The target is a bacterial phosphoesterase.

Target sequence: MKIGIISDSHENMPAIAVAVKIFNNEKVKRVFHAGDIISPITHTEFKKLKCPLTAVFGNNDGEREYLKEKFKGLAEFYDFYSGECGGRRIFMVHVPDFVEEIAGRGNYDIVIYGHTHITDIRKSGATLIINPGECGSWLLGKKSVVILETKDLSYKLIDL

Starting minibinder: MSFLEGMSEKELEELQKQAFRIYQETKRKSGGKFSPEQRAIADAAIDAILEVAEQRYRNREANQ

Predicted complex (target, then binder):
């Protein structure tokens, strides 16, 4: 099963549109968003996804109840996500603070985080740690998303 | 933890937020290096965050 992974999209509507097109063209079955969606206006682009969106809240996600309401039917929001996708156990959190501690416990196949705006894809034991980098900052230059195959944990980091 | 099974989604969310606040405060007070006591508090907070996330996952599975 292919999944899309995106983070820190902020209000960069053109970058979000490119990411959505990539995810739809790749025919991903779910998209995971590691936080900092920020504004309900971004729903205009995220609603074009052909699959469900699962998100965590980031530190810059302000009106959280309004985000939940606006994205109702498209996305589910969590402070910390635990679930299963394609036979893989997934944990997702926005902040990096205890990513190594969570991965080191060995209960998850994939740990997804955001916040740093820096790509980070590495193994901790059998656990794959993924920060897809930022989708949306105008100031930091590089923008990226990840396409991951759950069958073998292979991935592509895609520059936007 | 068996006591989480009886909690509502709102109660679970509040417990998880409290655990995260405890972790953040412990980290702030430590200046980045935990004492043994602070490490125990931080680890308990992380355990609570994970246990709540797992219970909410089990609740979603039970409702399918």

All structures here are computed, and every change in binding is a prediction rather than a measurement.

## Design 1

What does Gln24Met/Ala48Ile do, given that neither original binder residue steadily touches the target?

Prediction: It comes out ahead and becomes the working design. Met24 packs against the target's Asp97, while Ile48 makes no lasting contact. The added packing may explain the gain, though neither mutation is tested alone.

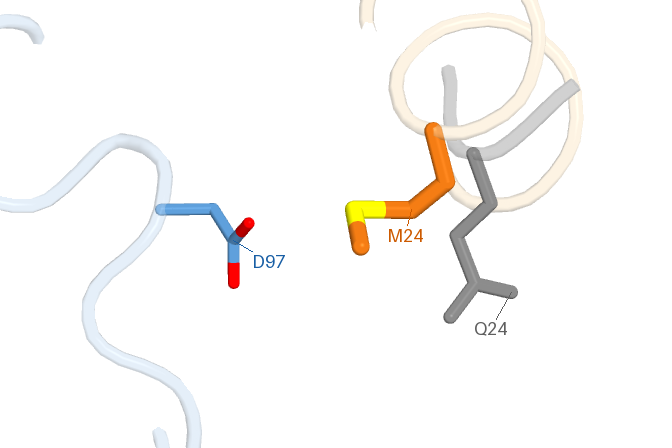
Gln24Met beside target Asp97, with the old side chain gray, the new one orange and target residues blue. Throughout, dashed lines are the polar contacts of just the one model drawn; some don't hold up in repeat predictions, and the text doesn't count them.

## Design 2

Binder Met24 and Lys27 meet target Asp97 through packing and a salt bridge, respectively. How does Met24Ser/Lys27Gln fare?

Prediction: It underperforms in silico. Ser24 loses contact and neutral Gln27 only grazes Asp97, so a looser hold on that aspartate is the likely cause.

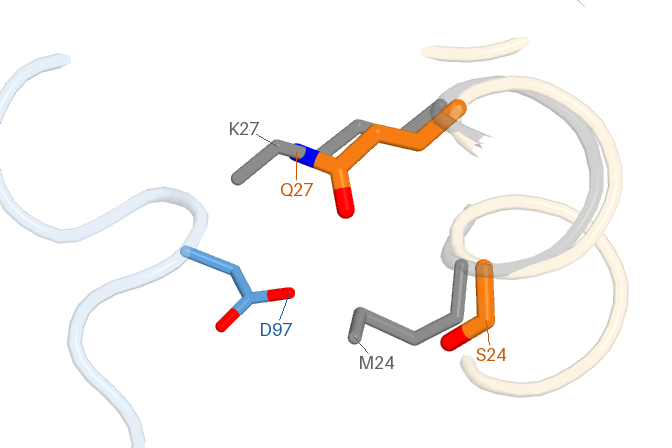
Met24Ser/Lys27Gln near target Asp97.

## Design 3

Binder Phe20 rests on target Phe80, Val95 and Phe98, while Lys27 pairs with Asp97. What about Phe20Trp/Lys27Arg?

Prediction: The modelled interface deteriorates. Trp20 reaches the same hydrophobic residues and Arg27 keeps the salt bridge, so the contacts offer no clear explanation.

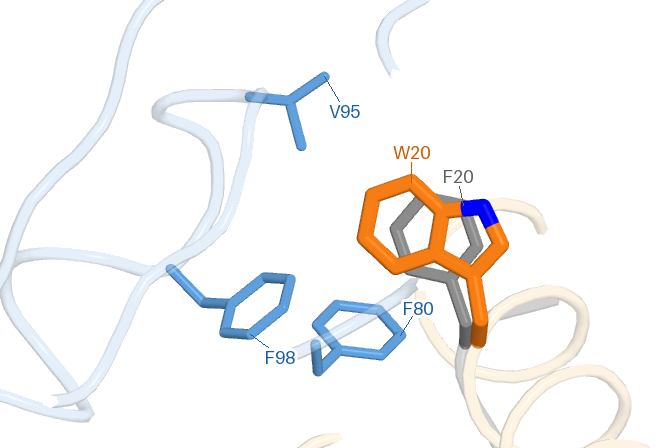
Phe20Trp with target Phe80, Val95 and Phe98.

## Design 4

What follows from Gln16Leu/Leu50Gln, where Gln16 lies against target Phe80 and Leu50 against Phe91 and Ile102?

Prediction: A loss is predicted. Leu16 still meets Phe80, while Gln50 touches Ile102 and Tyr108. A polar amide probably suits these greasy neighbors poorly.

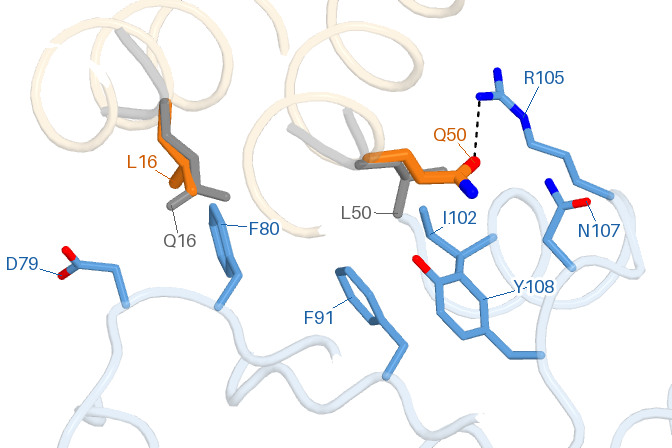
Gln16Leu/Leu50Gln near target Phe80, Phe91, Ile102 and Tyr108.

## Design 5

Binder Asp43 sits near the like-charged target Glu101, and Ile49 packs against Phe80 and Phe98. How does Asp43Leu/Ile49Phe compare?

Prediction: It comes out far behind. Leu43 meets Phe98 and Glu101, and Phe49 trades Phe98 for Phe91. The binder shifts, pulling its Phe20 off target Val95 and Phe98, perhaps because the new ring is too bulky.

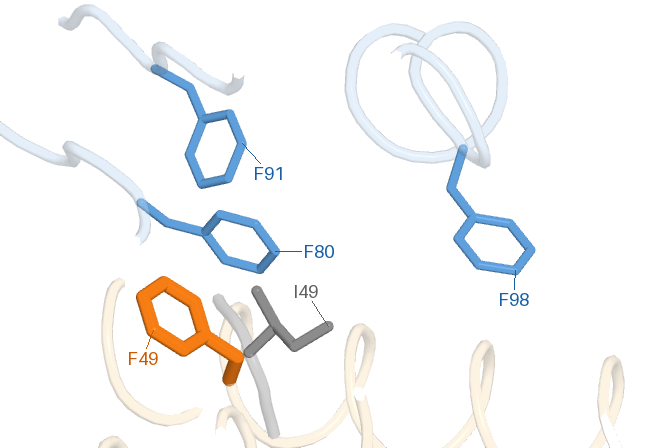
Ile49Phe among target Phe80, Phe91 and Phe98.

## Design 6

Binder Arg39 forms a salt bridge with target Glu101, and Ala53 brushes Phe80, Ser82 and Phe91. Does Arg39Lys/Ala53Ser matter?

Prediction: The result is essentially level, and the working design stays. Lys39 drops the salt bridge, suggesting it is dispensable, while small Ser53 sits much as alanine did.

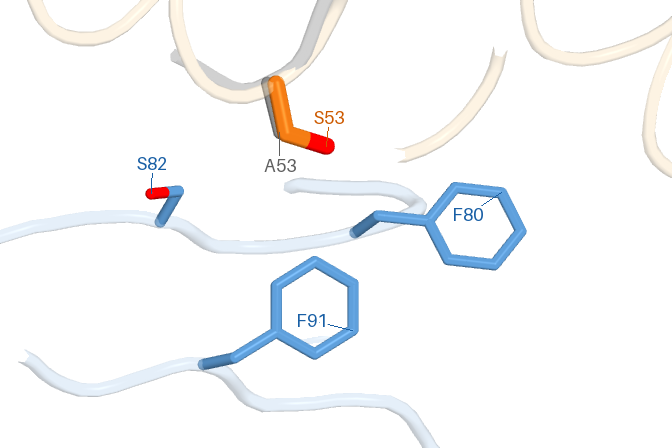
Ala53Ser beside target Phe80, Ser82 and Phe91.

## Design 7

Binder Ile49 contacts target Phe80 and Phe98, while Tyr57 covers Ser82, Gly83, Glu84 and Arg89 and hydrogen-bonds to Glu84. What happens with Ile49Pro/Tyr57Lys?

Prediction: The predicted loss is large, and the binder cannot be placed reliably. Proline may disrupt its helix, and lysine lacks tyrosine's flat packing surface.

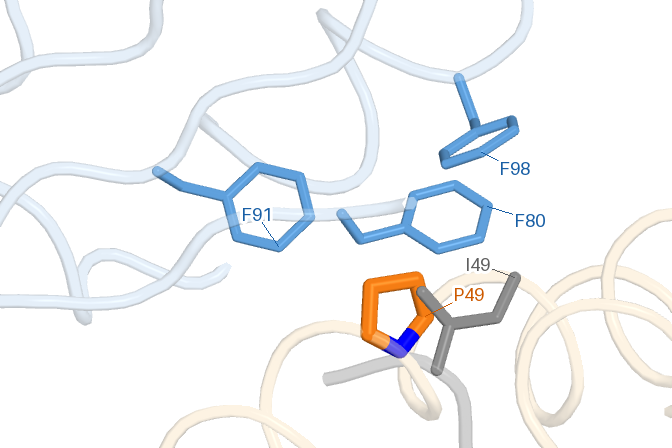
Ile49Pro, overlaid on the earlier design's pose, near target Phe80, Phe91 and Phe98.

## Design 8

Binder Arg56 skims target Tyr78, while Arg60 packs against it and hydrogen-bonds to the Ser82 backbone. What does Arg56Ala/Arg60Tyr bring?

Prediction: It falls behind. Ala56 packs on Tyr78, but Tyr60 moves to Glu76 and gives up the backbone bond. Binder Tyr57 also loses its bond to target Glu84, suggesting that Arg60 helps seat this end of the helix.

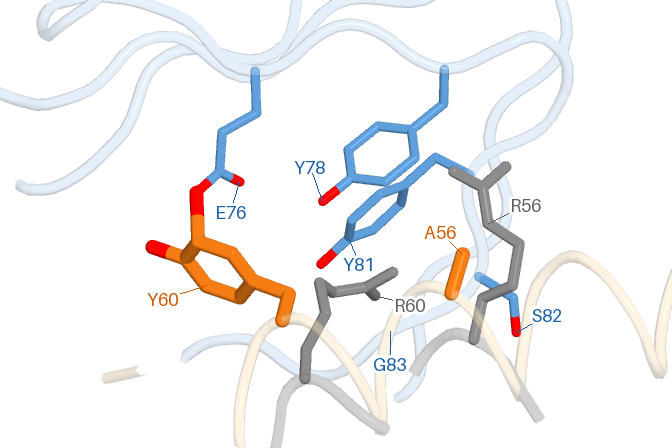
Arg56Ala/Arg60Tyr near target Glu76, Tyr78 and Ser82.

## Design 9

How does Gln16Phe/Arg60Glu do, with Gln16 originally on target Phe80 and Arg60 on Tyr78 and Ser82?

Prediction: The pair underperforms in silico. Phe16 reaches Phe80 and Phe98, but binder Phe20 and Ile49 lose Phe80, possibly crowded out. Glu60 scarcely meets Tyr78 and cannot donate arginine's hydrogen bond.

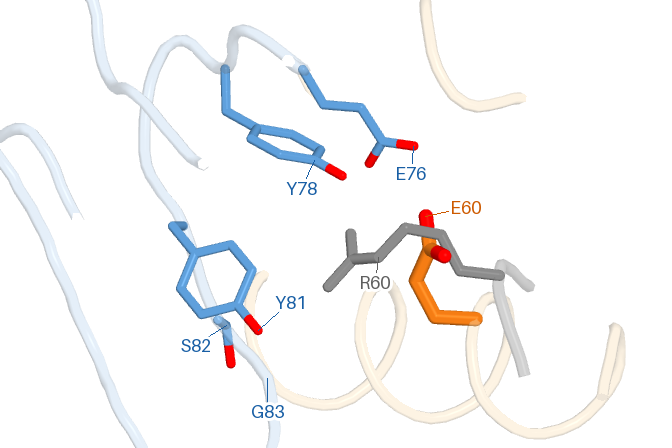
Arg60Glu near target Glu76, Tyr78 and Ser82.

## Design 10

Binder Met24 leans on target Asp97, and Ile49 on Phe80 and Phe98. What is the effect of Met24Tyr/Ile49Leu?

Prediction: The modelled interface deteriorates sharply. Tyr24 hydrogen-bonds to Asp97 and reaches Phe98, and Leu49 keeps isoleucine's partners. Binder Phe20 loses target Val95, hinting at a poorer fit, but the contacts hardly explain so large a drop.

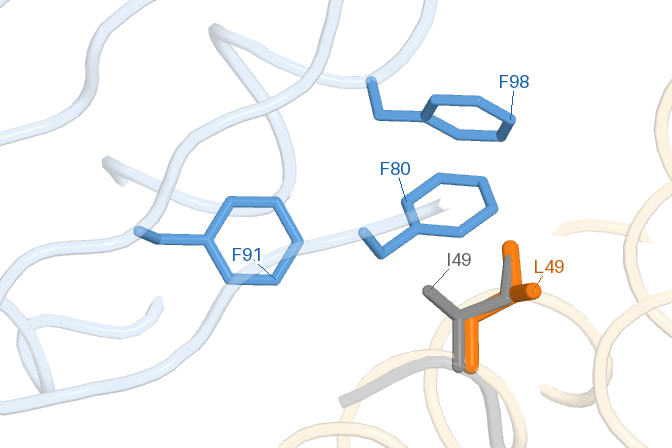
Ile49Leu among target Phe80, Phe91 and Phe98.

## Design 11

Binder Asp47 forms a salt bridge with target Arg105, and Tyr57 spans Ser82 to Glu84 plus Arg89. Where does Asp47Ser/Tyr57Leu land?

Prediction: Far behind the working design. Ser47 holds Arg105 with just a hydrogen bond, and Leu57 touches only Gly83. Losing the charge pair and the ring could both contribute.

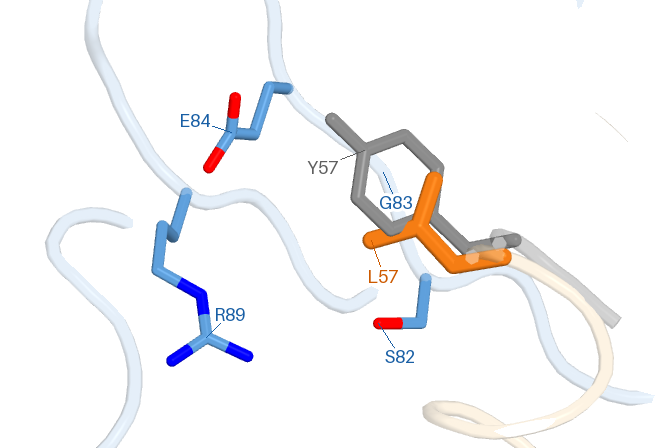
Tyr57Leu facing target Ser82, Gly83, Glu84 and Arg89.

## Design 12

What about Leu50Glu/Arg60Met, which replaces the binder's contacts with target Phe91 and Ile102, and with Tyr78 and Ser82?

Prediction: A large loss is predicted. Glu50 gains a salt bridge to Arg105 but brings charge against Ile102, which is probably costly. Met60 forfeits the backbone bond and nearly leaves Tyr78.

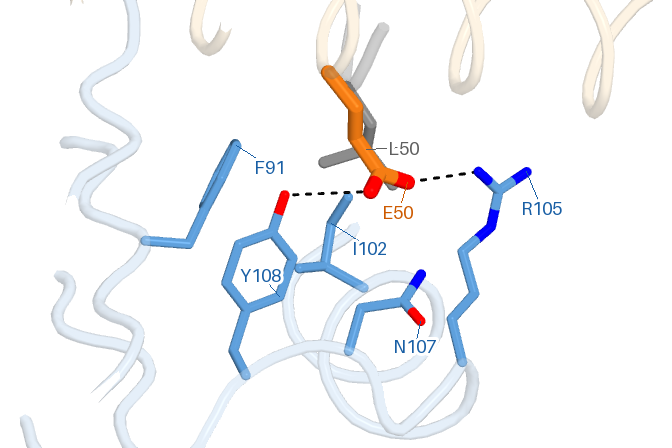
Leu50Glu near target Phe91, Ile102 and Arg105.

## Design 13

Phe34, in a binder loop, grazes target Glu101, while Arg60 holds Tyr78 and the Ser82 backbone. How does Phe34Val/Arg60Lys fare?

Prediction: It underperforms badly in silico. Val34 makes no steady contact. Lys60 retains Tyr78 and pairs with Glu76 but misses Ser82, and binder Tyr57 again loses its Glu84 bond. Positive charge alone seems insufficient at 60.

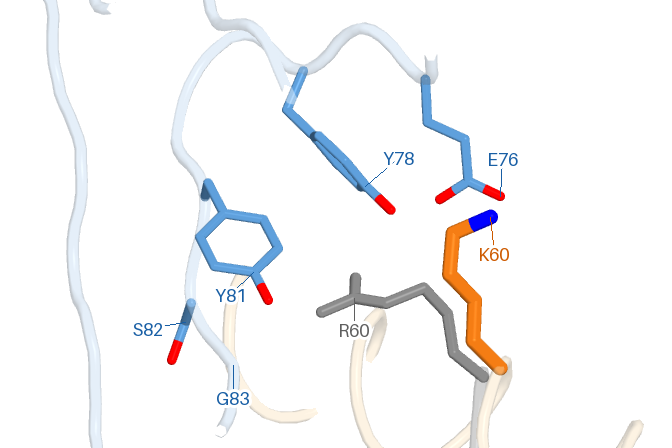
Arg60Lys with target Glu76, Tyr78 and Ser82.

## Design 14

Binder Arg39 pairs with target Glu101, while Glu54 pairs with Arg89 and hydrogen-bonds to Ser82. What does Arg39Tyr/Glu54Ala do?

Prediction: It comes out far behind. Tyr39 has no lasting contact, and Ala54 makes neither of glutamate's bonds. Since design 6 tolerates losing the Arg39 bridge, Glu54Ala is the likelier cause.

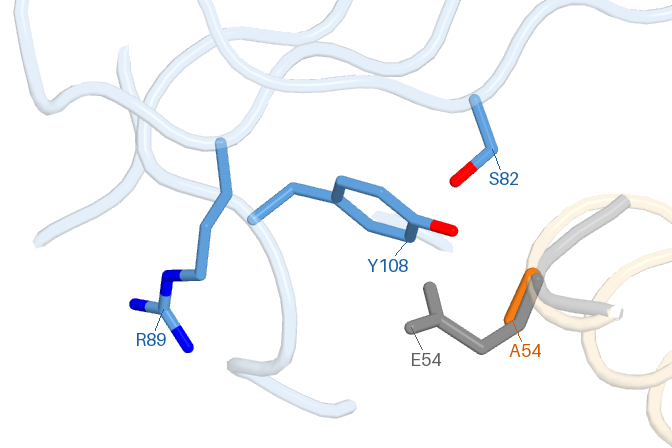
Glu54Ala near target Ser82, Arg89 and Tyr108.

## Design 15

Binder Gln16 touches target Phe80, and Tyr57 lies across Ser82, Gly83, Glu84 and Arg89. What comes of Gln16Leu/Tyr57Arg?

Prediction: The modelled interface deteriorates markedly. Leu16 keeps Phe80, but Arg57 loses the ring's packing and sits near Arg89, where like charges presumably repel.

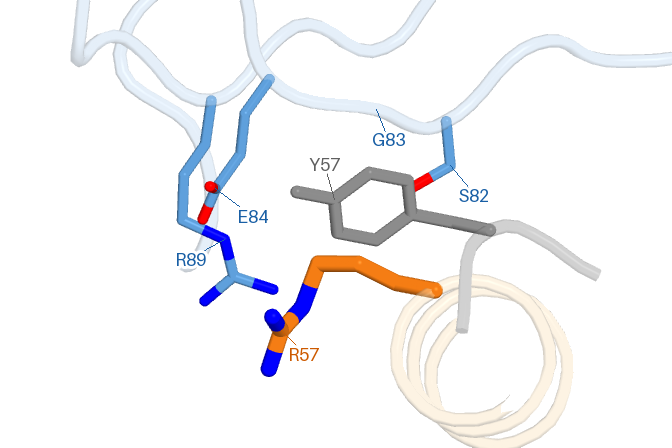
Tyr57Arg near target Ser82, Glu84 and Arg89.

## Design 16

Binder Lys17 and Arg56 only brush target Asp79 and Tyr78, respectively. What changes with Lys17Arg/Arg56Gln?

Prediction: The pair outperforms in silico and is the new working design. Arg17 packs against Asp79 and forms a salt bridge with it, plausibly outweighing repulsion from nearby target Arg64. Gln56 just skims Phe80.

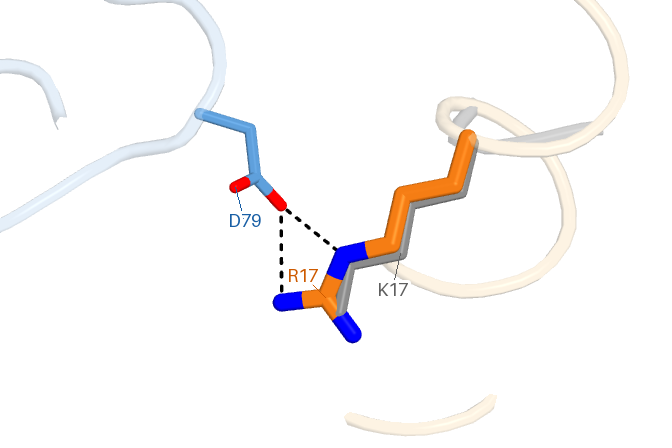
Lys17Arg beside target Asp79.

## Design 17

Binder Met24 rests on target Asp97, and Ala53 lightly meets Phe80, Ser82 and Phe91. How does Met24His/Ala53Asp compare?

Prediction: The predicted loss is severe, with no dependable binding pose. Burying a charge beside two phenylalanines is a plausible cause, though His24 may share responsibility.

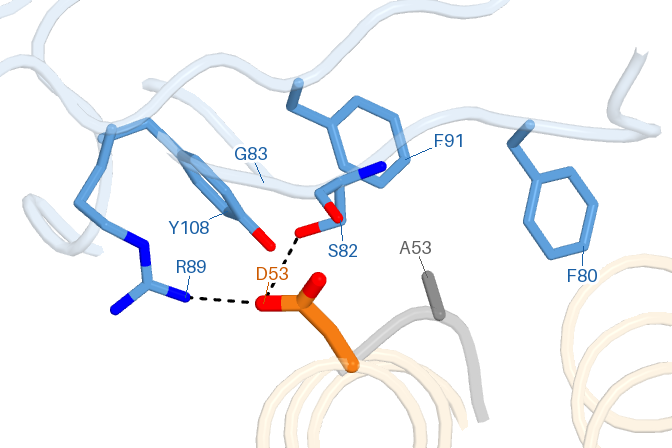
Ala53Asp near target Phe80, Ser82 and Phe91.

## Design 18

Binder Tyr23 packs on target Asp97, Phe98 and Glu101, hydrogen-bonding to Glu101 and the Asp97 backbone, while Phe34 grazes Glu101. What about Tyr23Phe/Phe34Met?

Prediction: Little changes, and the mutations are not kept. Phe23 stays on Asp97 and Phe98 without the hydrogen bonds, and Met34 makes no steady contact. Tyrosine's hydroxyl appears optional.

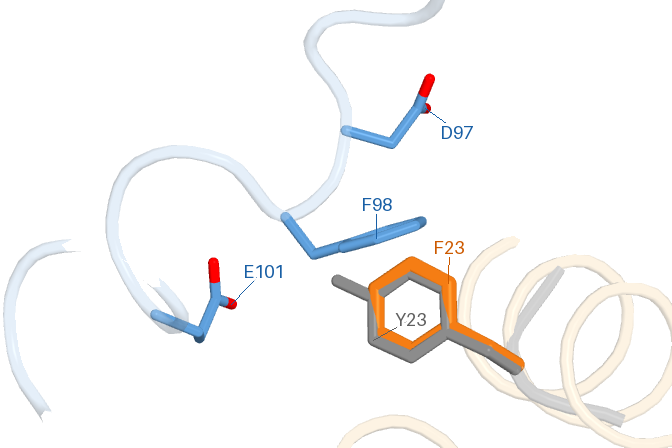
Tyr23Phe with target Asp97, Phe98 and Glu101.

## Design 19

Binder Gln16 contacts target Phe80, and Leu50 now meets Phe91, Ile102 and Arg105. What does Gln16Ala/Leu50Val do?

Prediction: The modelled interface improves, and both mutations carry forward. Ala16 keeps Phe80, Val50 keeps only Ile102, and binder Ala53 now packs against target Phe80 and Ser82. Smaller nonpolar side chains may let the helices settle closer.

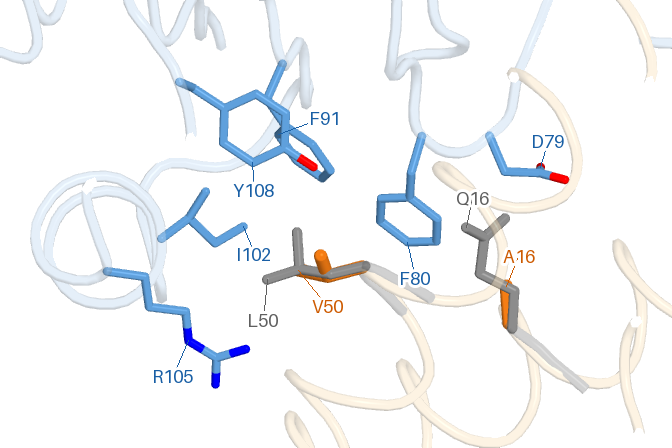
Gln16Ala/Leu50Val near target Phe80, Phe91 and Ile102.

## What the target wants

Design 19 is the best overall, far ahead of the start in the prediction. It carries Gln16Ala/Lys17Arg/Gln24Met/Ala48Ile/Leu50Val/Arg56Gln.

Final sequence: MSFLEGMSEKELEELARQAFRIYMETKRKSGGKFSPEQRAIADAAIDIIVEVAEQQYRNREANQ

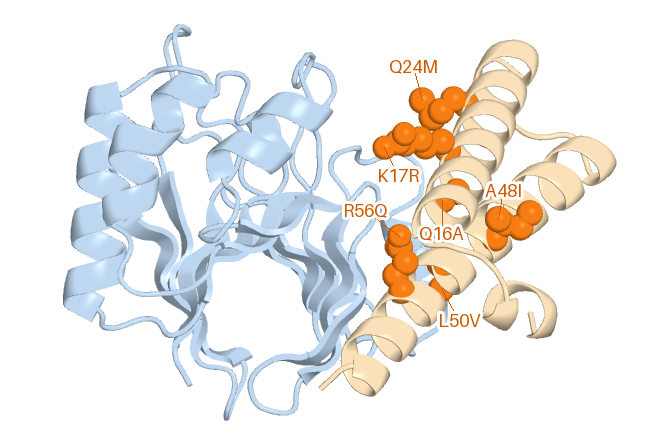
The final complex, with the target pale blue, the binder pale orange and changed side chains as orange spheres.

Because mutations come in pairs, individual preferences are inferences. The predictions favor a closely fitted hydrophobic center: binder Phe20, Ile46 and Ile49 over the target patch of Phe80, Val95 and Phe98. They also favor small residues at binder positions 16 and 53, a compact nonpolar one at 50, an aromatic ring at 23 and methionine at 24.

Around that center, the favored binder residues complement the target's charges: Arg17 for Asp79, Lys27 for Asp97, Asp47 for Arg105 and Glu54 for Arg89. Binder Tyr57 and Arg60 appear to anchor the target strand around Ser82, and every design replacing either falls behind.

The predictions argue against extra bulk at binder positions 16 and 20, replacing Ile49, polar groups at 50 and an acid at 53. Even a new salt bridge may not repay the packing or backbone hydrogen bond it displaces.